The target is an alpha/beta hydrolase from Seleniivibrio.

Target sequence: MKLLYFPGIQSIIAEEYDFAQSYKLVHLMEICDCEVFDYRNFDSKKTIERVRNYDVLFGSSFGGYFAFNMAVITGQKCISVNPSLYLDKRFSTLMEQYPNKLSFIKPAQVAAIKAEPMKSKHPNIHIMMNMDDEVLDSHKIVGIAERFGCNIYRYEKGGHQSSNFIGEMLPAIKQILSE

Starting minibinder sequence: SYLLLARFLLQVLLAFEKDYAGDPEYKENKDAVEEFIEKKEAGQSVSDEERRELFRKARKFILKIFDEHDVPSFLQ

Predicted starting complex, target first:
Amino acid sequence: MKLLYFPGIQSIIAEEYDFAQSYKLVHLMEICDCEVFDYRNFDSKKTIERVRNYDVLFGSSFGGYFAFNMAVITGQKCISVNPSLYLDKRFSTLMEQYPNKLSFIKPAQVAAIKAEPMKSKHPNIHIMMNMDDEVLDSHKIVGIAERFGCNIYRYEKGGHQSSNFIGEMLPAIKQILSE
Amino acid sequence: SYLLLARFLLQVLLAFEKDYAGDPEYKENKDAVEEFIEKKEAGQSVSDEERRELFRKARKFILKIFDEHDVPSFLQ
């Protein structure tokens, strides 16, 4: 089983060790043949075709937006953890904060990959949301996921960094990957 | 990209370098991950079998690091 991991923004902008990204990725490597998505020279059409070569798309935070929208289009199995599903509304603000680090992609490209619901349900997509996320609006994200008819996993505590990854999310992930 | 995956693994190993300086298993895994990165940046091929074994060893060692340092508590 081949998994494509779409990392969060901190692993892109900070160049520092990000325990939350590495922690998830190393545990996923125990159950999947993992690759990390390369955001450099982003091209939405080429990316859509390239992701079809993977069995599952996995995204966290910033990367959750990309994994989600690709999976709506392609129908691939998707798992998105604390995903920035309204990134298209946030990206201009993020670019003002990190103009050099985020220069690999433009707001128009972020908006261009935004998918509309293709059907009333998208059972291939699994959204895992910590309702105490301190960075993202968890209720807005759940609302978007509901509009797409995704599988939704709500957790009371875990924060944006997913301190509950091993205890709650990973068991559910293993079950999803076995289906 | 397997190159970017290897860079994530190296970042973990570097974060714990002081804790494992002098550990032969640490050195073996760090050297192997660095060699893979160098090969991939130079455009050299690495067989799927060689890559899977390298990543299996590095993953197992890093999971040991996480357990020894109670990494889940860092996420709280």

Every effect reported here rests on a computed assessment of a predicted interface, so neither structures nor outcomes are measured.

The first step makes the binder substitutions S1W, L63N and L75T. S1 hydrogen-bonds through its backbone to target E35 and V36, L63 rests on target V26, H27 and E30, and L75 lies against target F19, A20, Y23 and S163. The predicted interface is far worse than that of the starting design, which remains the current lead. No reliable pose emerges, though trading two leucines for smaller polar residues plausibly costs hydrophobic packing.

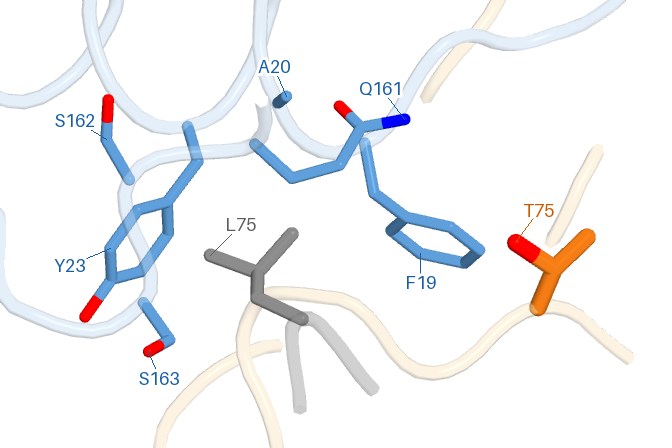
L75T overlaid on the earlier pose near target F19, A20 and Y23, with the old side chain gray, the new one orange and target residues blue. Throughout, dashed lines are the polar contacts of just the one model drawn; the description keeps to bonds found in a majority of the models.

Next come F8Y, F16L and F55W. F8 sits against target P7, S11, L25 and V36, while F16 touches target F19 and F55 touches target M29. The model estimates that these substitutions greatly diminish binding. Y8 hydrogen-bonds to target S11 but loses V36, L16 makes no lasting contact, and W55 stays on target M29. The new hydrogen bond apparently cannot repay the lost packing.

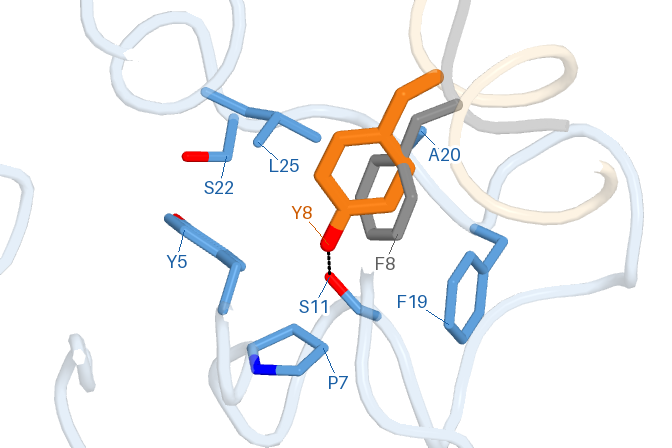
F8Y with target P7, S11 and L25.

L5K, R59A and L63M follow. L5 nestles among target L25, M29, C34 and V36. R59 lies on target M29 and forms a salt bridge with E30, a target residue L63 also touches. Predicted binding of this mutant is sharply diminished. K5 hydrogen-bonds to the target's C34 backbone but leaves L25, A59 only grazes the target, and M63 keeps the leucine's contacts. A charge in a nonpolar site and the shortening at 59 are both likely costs.

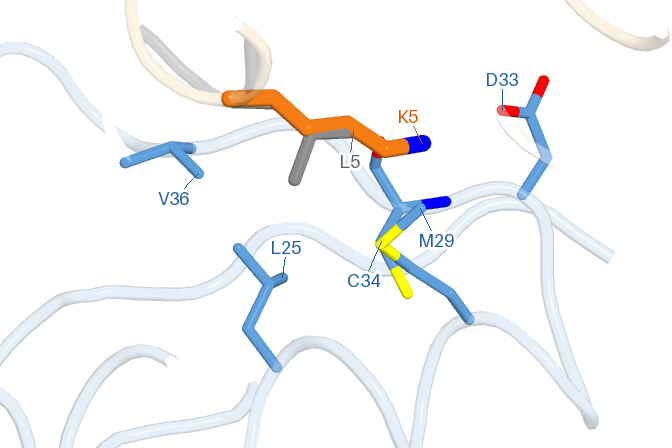
L5K with target L25, M29, C34 and V36.

Another step combines L5F, F8Q and A15N in the binder's first helix. L5 and F8 share target L25 and V36, and A15 touches target Y17. The modelled interface is far worse than that of the current lead. With no dependable pose, one can only infer that extra bulk at 5 or polarity at 8 disturbs their shared hydrophobic patch.

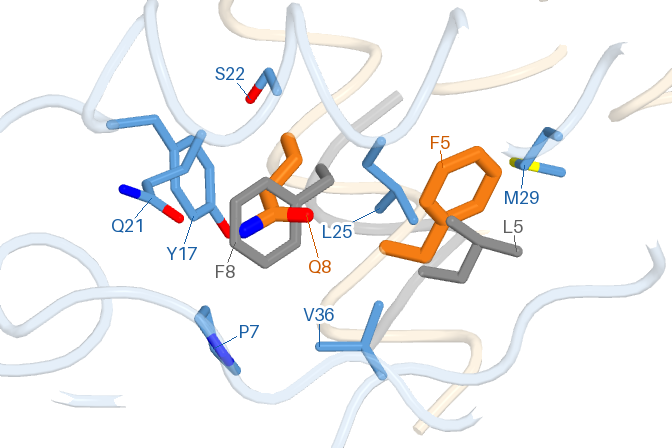
L5F and F8Q with target P7, L25, M29 and V36.

V12T, A15V and P72E are tried together. V12 and A15 both touch target Y17, and P72, in the binder's fourth helix, touches target Y23. The model estimates that the set boosts binding, and it becomes the current lead. All three contacts persist, and T12 adds a hydrogen bond to target Y17. Threonine offers a hydroxyl within a valine-like shape, and V15 offers more nonpolar surface. Either could help, but no substitution is isolated.

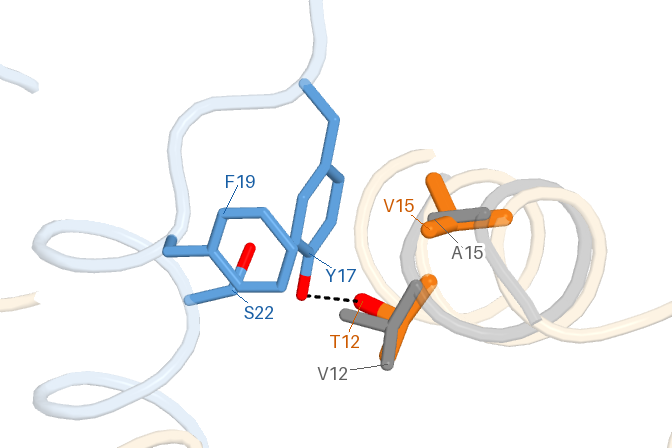
V12T and A15V with target Y17, F19 and S22.

The following step makes L4V, R52H and R59Q. L4 lies on target V36 and D38, and R52 brushes target D33. R59 hydrogen-bonds to the target's M29 backbone and pairs with E30. Predicted target binding is roughly preserved, and the current lead stays. V4 keeps both contacts and H52 has no stable one. Q59 gives up the salt bridge but hydrogen-bonds to the target's V26 backbone, which may compensate.

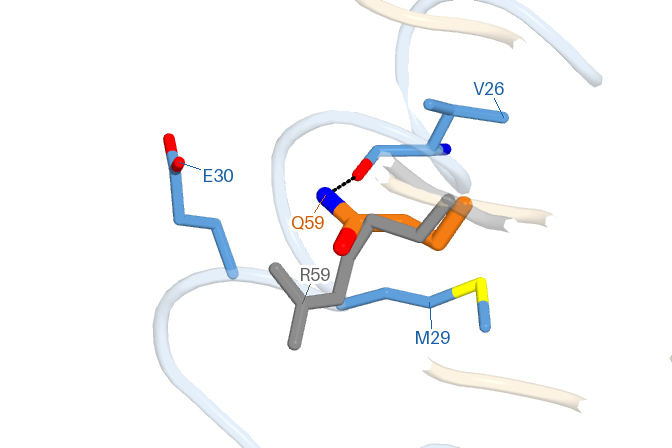
R59Q with target V26, M29 and E30.

S1A, L5K and E72G come next. S1 makes a backbone hydrogen bond with target V36, L5 occupies the site by target L25 and M29, and E72 rests on target Y23. The computed interface is far worse than that of the current lead. A1 loses the hydrogen bond, K5 loses target L25 and V36, and G72 makes no consistent contact. Binder Y2 and R51 also lose their polar links to target D33, suggesting that this whole edge loosens.

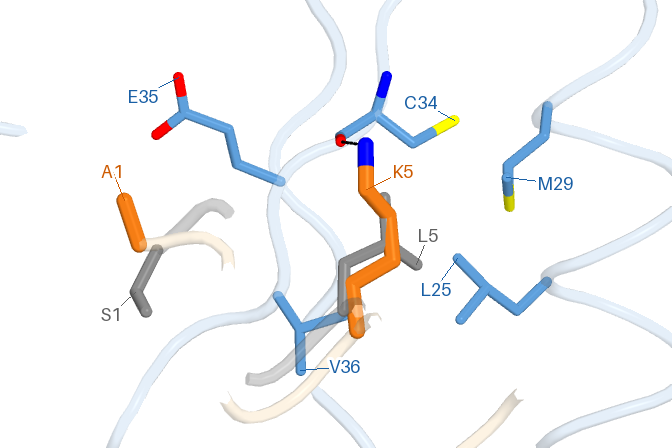
L5K and S1A with target L25, M29, C34, E35 and V36.

L4I, L75N and Q76V change both ends of the binder. L4 touches target V36 and D38, L75 spans target F19, A20, Y23 and S163, and Q76 has no regular partner. The model estimates that they diminish binding. I4 keeps its contacts and V76 skims target A20, while N75 loses target F19 and S163. A polar amide is probably a poor replacement for leucine on this aromatic surface.

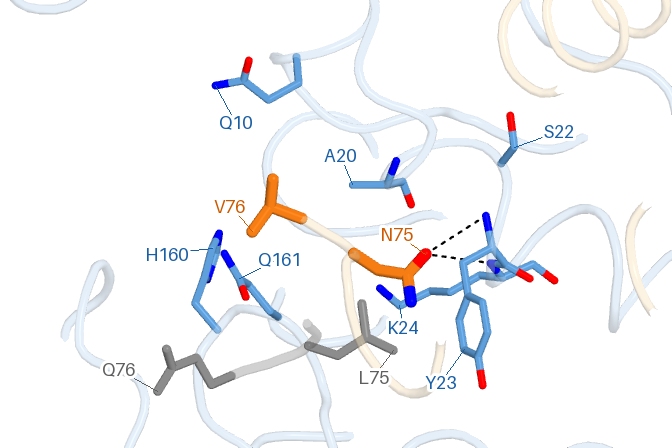
L75N and Q76V near target A20 and Y23, with the old binder laid onto the new pose.

Then come K60V, L63I and E72T. K60 only just reaches target E30, L63 covers target V26, H27 and E30, and E72 touches target Y23. In this mutant, predicted binding is about the same, so the current lead is kept. V60 and T72 make no lasting contact, and I63 retains only target V26. The lost contacts appear dispensable here.

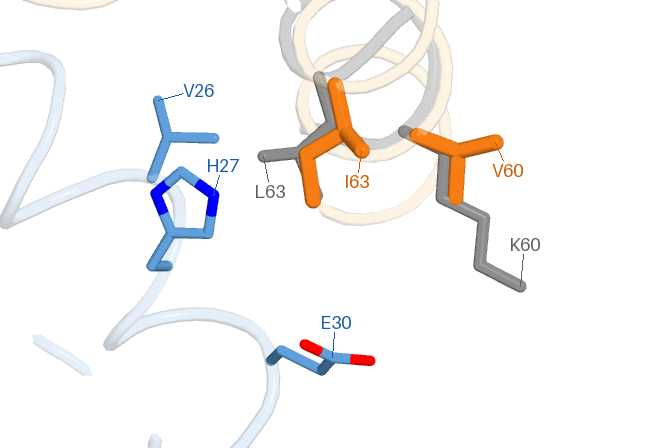
L63I and K60V with target V26, H27 and E30.

The next step combines F8I, T12M and R59H. F8 contacts target S11, L25 and V36, T12 hydrogen-bonds to target Y17, and R59 engages target M29 and E30. The predicted interface is far worse than that of the current lead. I8 loses target S11, and M12 reaches target S22 but gives up the hydrogen bond. H59 replaces the salt bridge to target E30 with a hydrogen bond and loses the backbone link. Any of these losses could contribute.

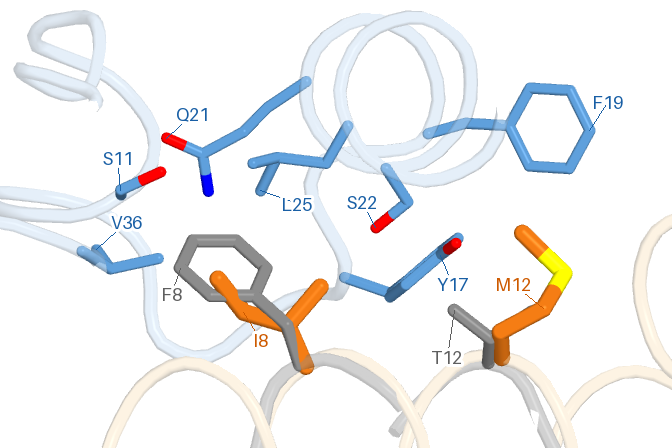
F8I and T12M with target S11, Y17, S22, L25 and V36.

T12V and V15A restore the starting residues at the two positions against target Y17, while R59F replaces the arginine on target M29 and E30. The model estimates a large drop in binding. V12 and A15 still touch target Y17, without the hydrogen bond. F59 covers the same target residues as arginine but supplies neither a hydrogen bond nor a salt bridge. Packing alone seems insufficient at one or both sites.

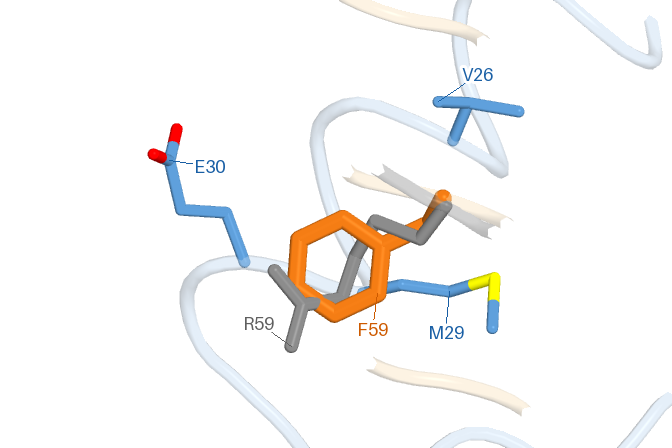
R59F with target V26, M29 and E30.

Y2R, L75A and Q76H follow. Y2 lies on target D33 and E35 and hydrogen-bonds to D33, L75 covers the patch around target F19 and Y23, and Q76 has no settled contact. Predicted target binding is diminished for this mutant. R2 forms salt bridges with both target acids, but A75 loses its hold and H76 only skims target F19. Binder V71 and F74 gain contacts with target Y23, yet these additions apparently do not make up for the missing leucine or tyrosine.

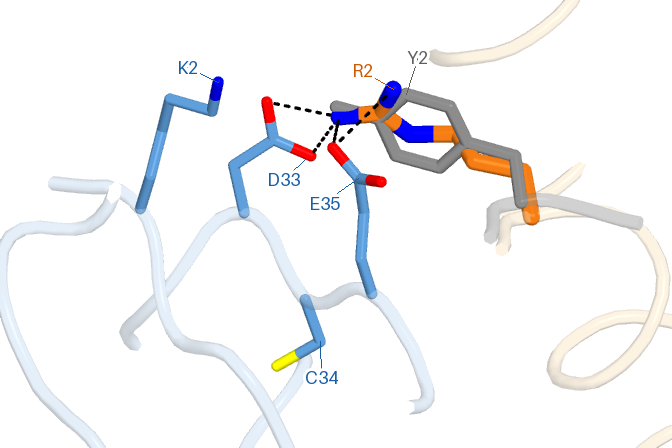
Y2R with target K2, D33 and E35.

Another step makes R7K, R59Q and L63I. R7 has no steady partner, R59 engages target M29 and E30, and L63 touches target V26, H27 and E30. The predicted interface is better than that of the current lead, and this design takes over. K7 still makes no regular contact. Q59 hydrogen-bonds to the target's V26 backbone and lies along V26, M29 and E30, I63 keeps target V26 and H27, and binder R52 gains a salt bridge with target D33. R59Q and L63I each appeared earlier in a neutral set, so the gain may depend on their pairing, on K7, or on leaving out their earlier companions.

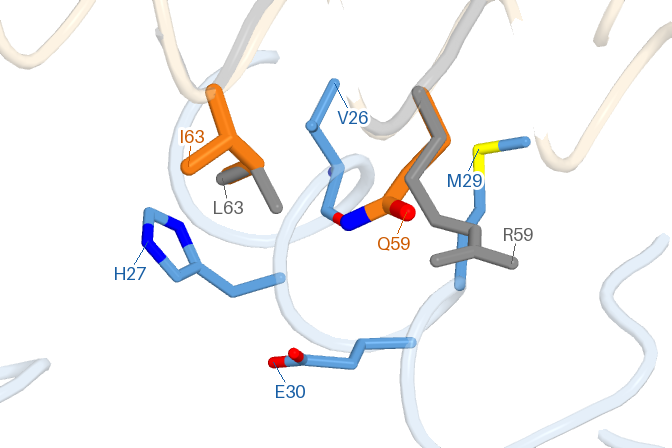
R59Q and L63I with target V26, H27, M29 and E30.

Y2W, R51F and F55N are tested next. Y2 hydrogen-bonds to target D33, R51 forms a salt bridge with the same residue, and F55 rests on target M29. The model estimates that these substitutions weaken binding. W2 keeps only target E35, F51 loses contact, and N55 hardly reaches target M29. Binder S1, L5 and F8 also shed contacts along target C34 to V36, which probably outweighs small gains near target E30 and F19.

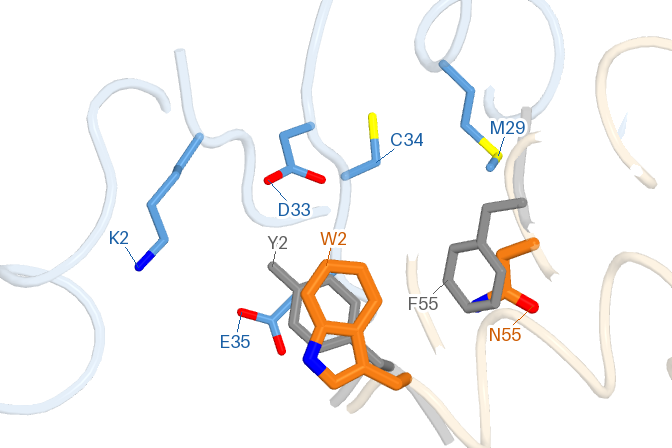
Y2W and F55N with target M29, D33 and E35.

The following step makes F8Q, E38R and Q59E. F8 sits against target P7, S11, L25 and V36, E38 has no lasting target contact, and Q59 hydrogen-bonds to the target's V26 backbone. Predicted binding of the mutant falls steeply, and no trustworthy pose is found. Q8 removes the aromatic ring, while E59 would be unable to donate that hydrogen bond and would put a negative charge beside target E30.

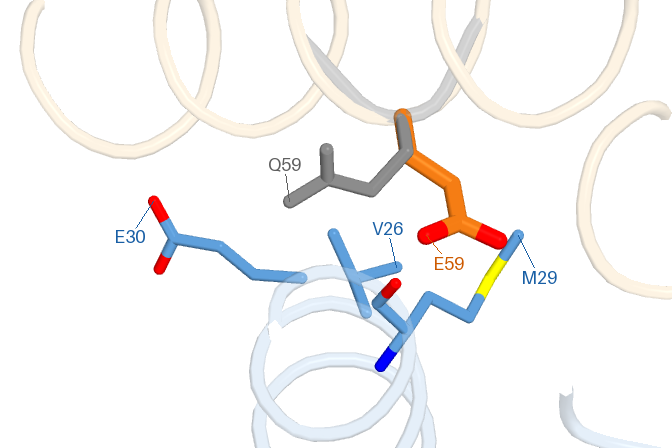
Q59E overlaid on the earlier pose near target V26, M29 and E30.

L5F, L9D and Q11R alter the binder's first helix. L5 and L9 both press on target M29, and Q11 touches target Y17. The modelled interface is far worse than that of the current lead. The binder cannot be placed with confidence. Burying an aspartate against methionine would be costly, and phenylalanine may be too large at 5.

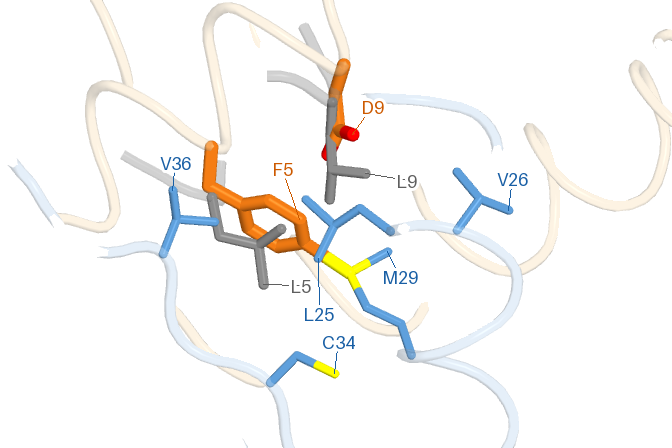
L5F and L9D with target L25, M29, C34 and V36.

Y2N, L9I and T12R come next. Y2 hydrogen-bonds to target D33, L9 touches target M29, and T12 hydrogen-bonds to target Y17. The model estimates that binding is greatly diminished, and it gives no reliable pose. A long, charged arginine may not fit where threonine sat, and asparagine offers less reach and surface than tyrosine.

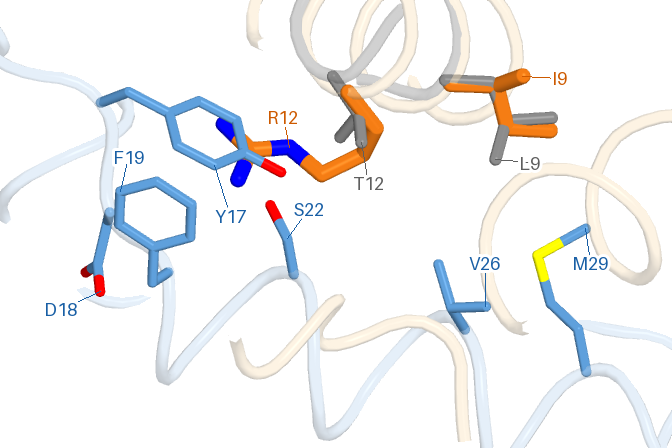
T12R and L9I overlaid on the earlier pose near target Y17, S22, V26 and M29.

A further step combines T12W, F66H and E72F. T12 bonds to target Y17, F66 covers target S22, Y23 and V26, and E72 touches target Y23 and I166. Predicted target binding is strongly diminished. W12 leaves target Y17 for the three residues F66 had covered, while H66 keeps only target Y23. F72 touches target Y23 and S163, and binder L75 loses both. The bulky rings appear to displace their neighbours from useful contacts.

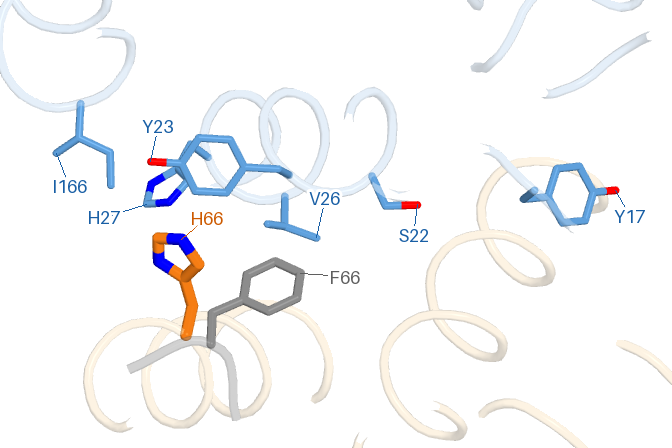
F66H with target S22, Y23 and V26.

The best design overall is the lead established by R7K, R59Q and L63I, which also carries V12T, A15V and P72E. Its interface is confidently modelled, and it is predicted to bind better than the starting design.

Final sequence: SYLLLAKFLLQTLLVFEKDYAGDPEYKENKDAVEEFIEKKEAGQSVSDEERRELFRKAQKFIIKIFDEHDVESFLQ

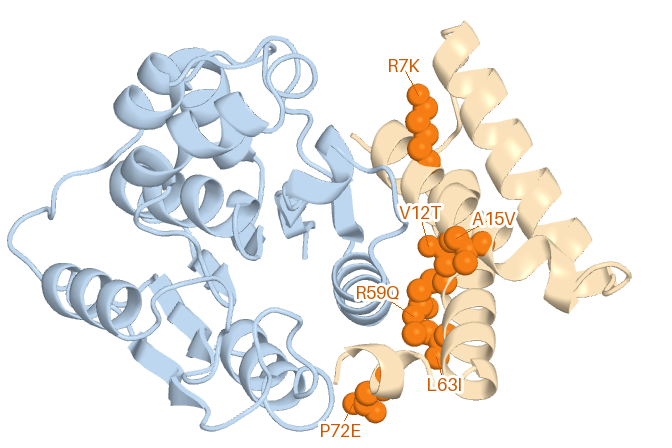
The final complex, with the target pale blue, the binder pale orange and side chains that differ from the start as orange spheres.

Because substitutions always came in groups, the preferences at single positions are inferences. The predictions favor a close-fitting hydrophobic core, with binder L5, F8, L9 and F55 covering target L25, M29 and V36. Every set that changed 5 or 8 fared far worse, whether the replacement was charged, polar or a differently shaped hydrophobe. They also favor leucine or isoleucine at binder 63 against target V26, and keeping F16, F66 and L75 on the patch around target F19 and Y23.

Around that core, the predictions favor a compact hydroxyl-bearing residue at binder 12, with valine at 15, against target Y17. At 59 they favor a long hydrogen-bond donor able to reach the target backbone, with glutamine in the best design. Target D33 is well served by binder Y2, R51 and R52, beside the backbone pairing of binder S1 with target V36. Binder positions 4, 7, 60 and 72 tolerate some change. The things to avoid are charge in the core, bulk at 12, an acid facing target E30, small or polar residues at 75, and new polar bonds gained at the expense of core packing.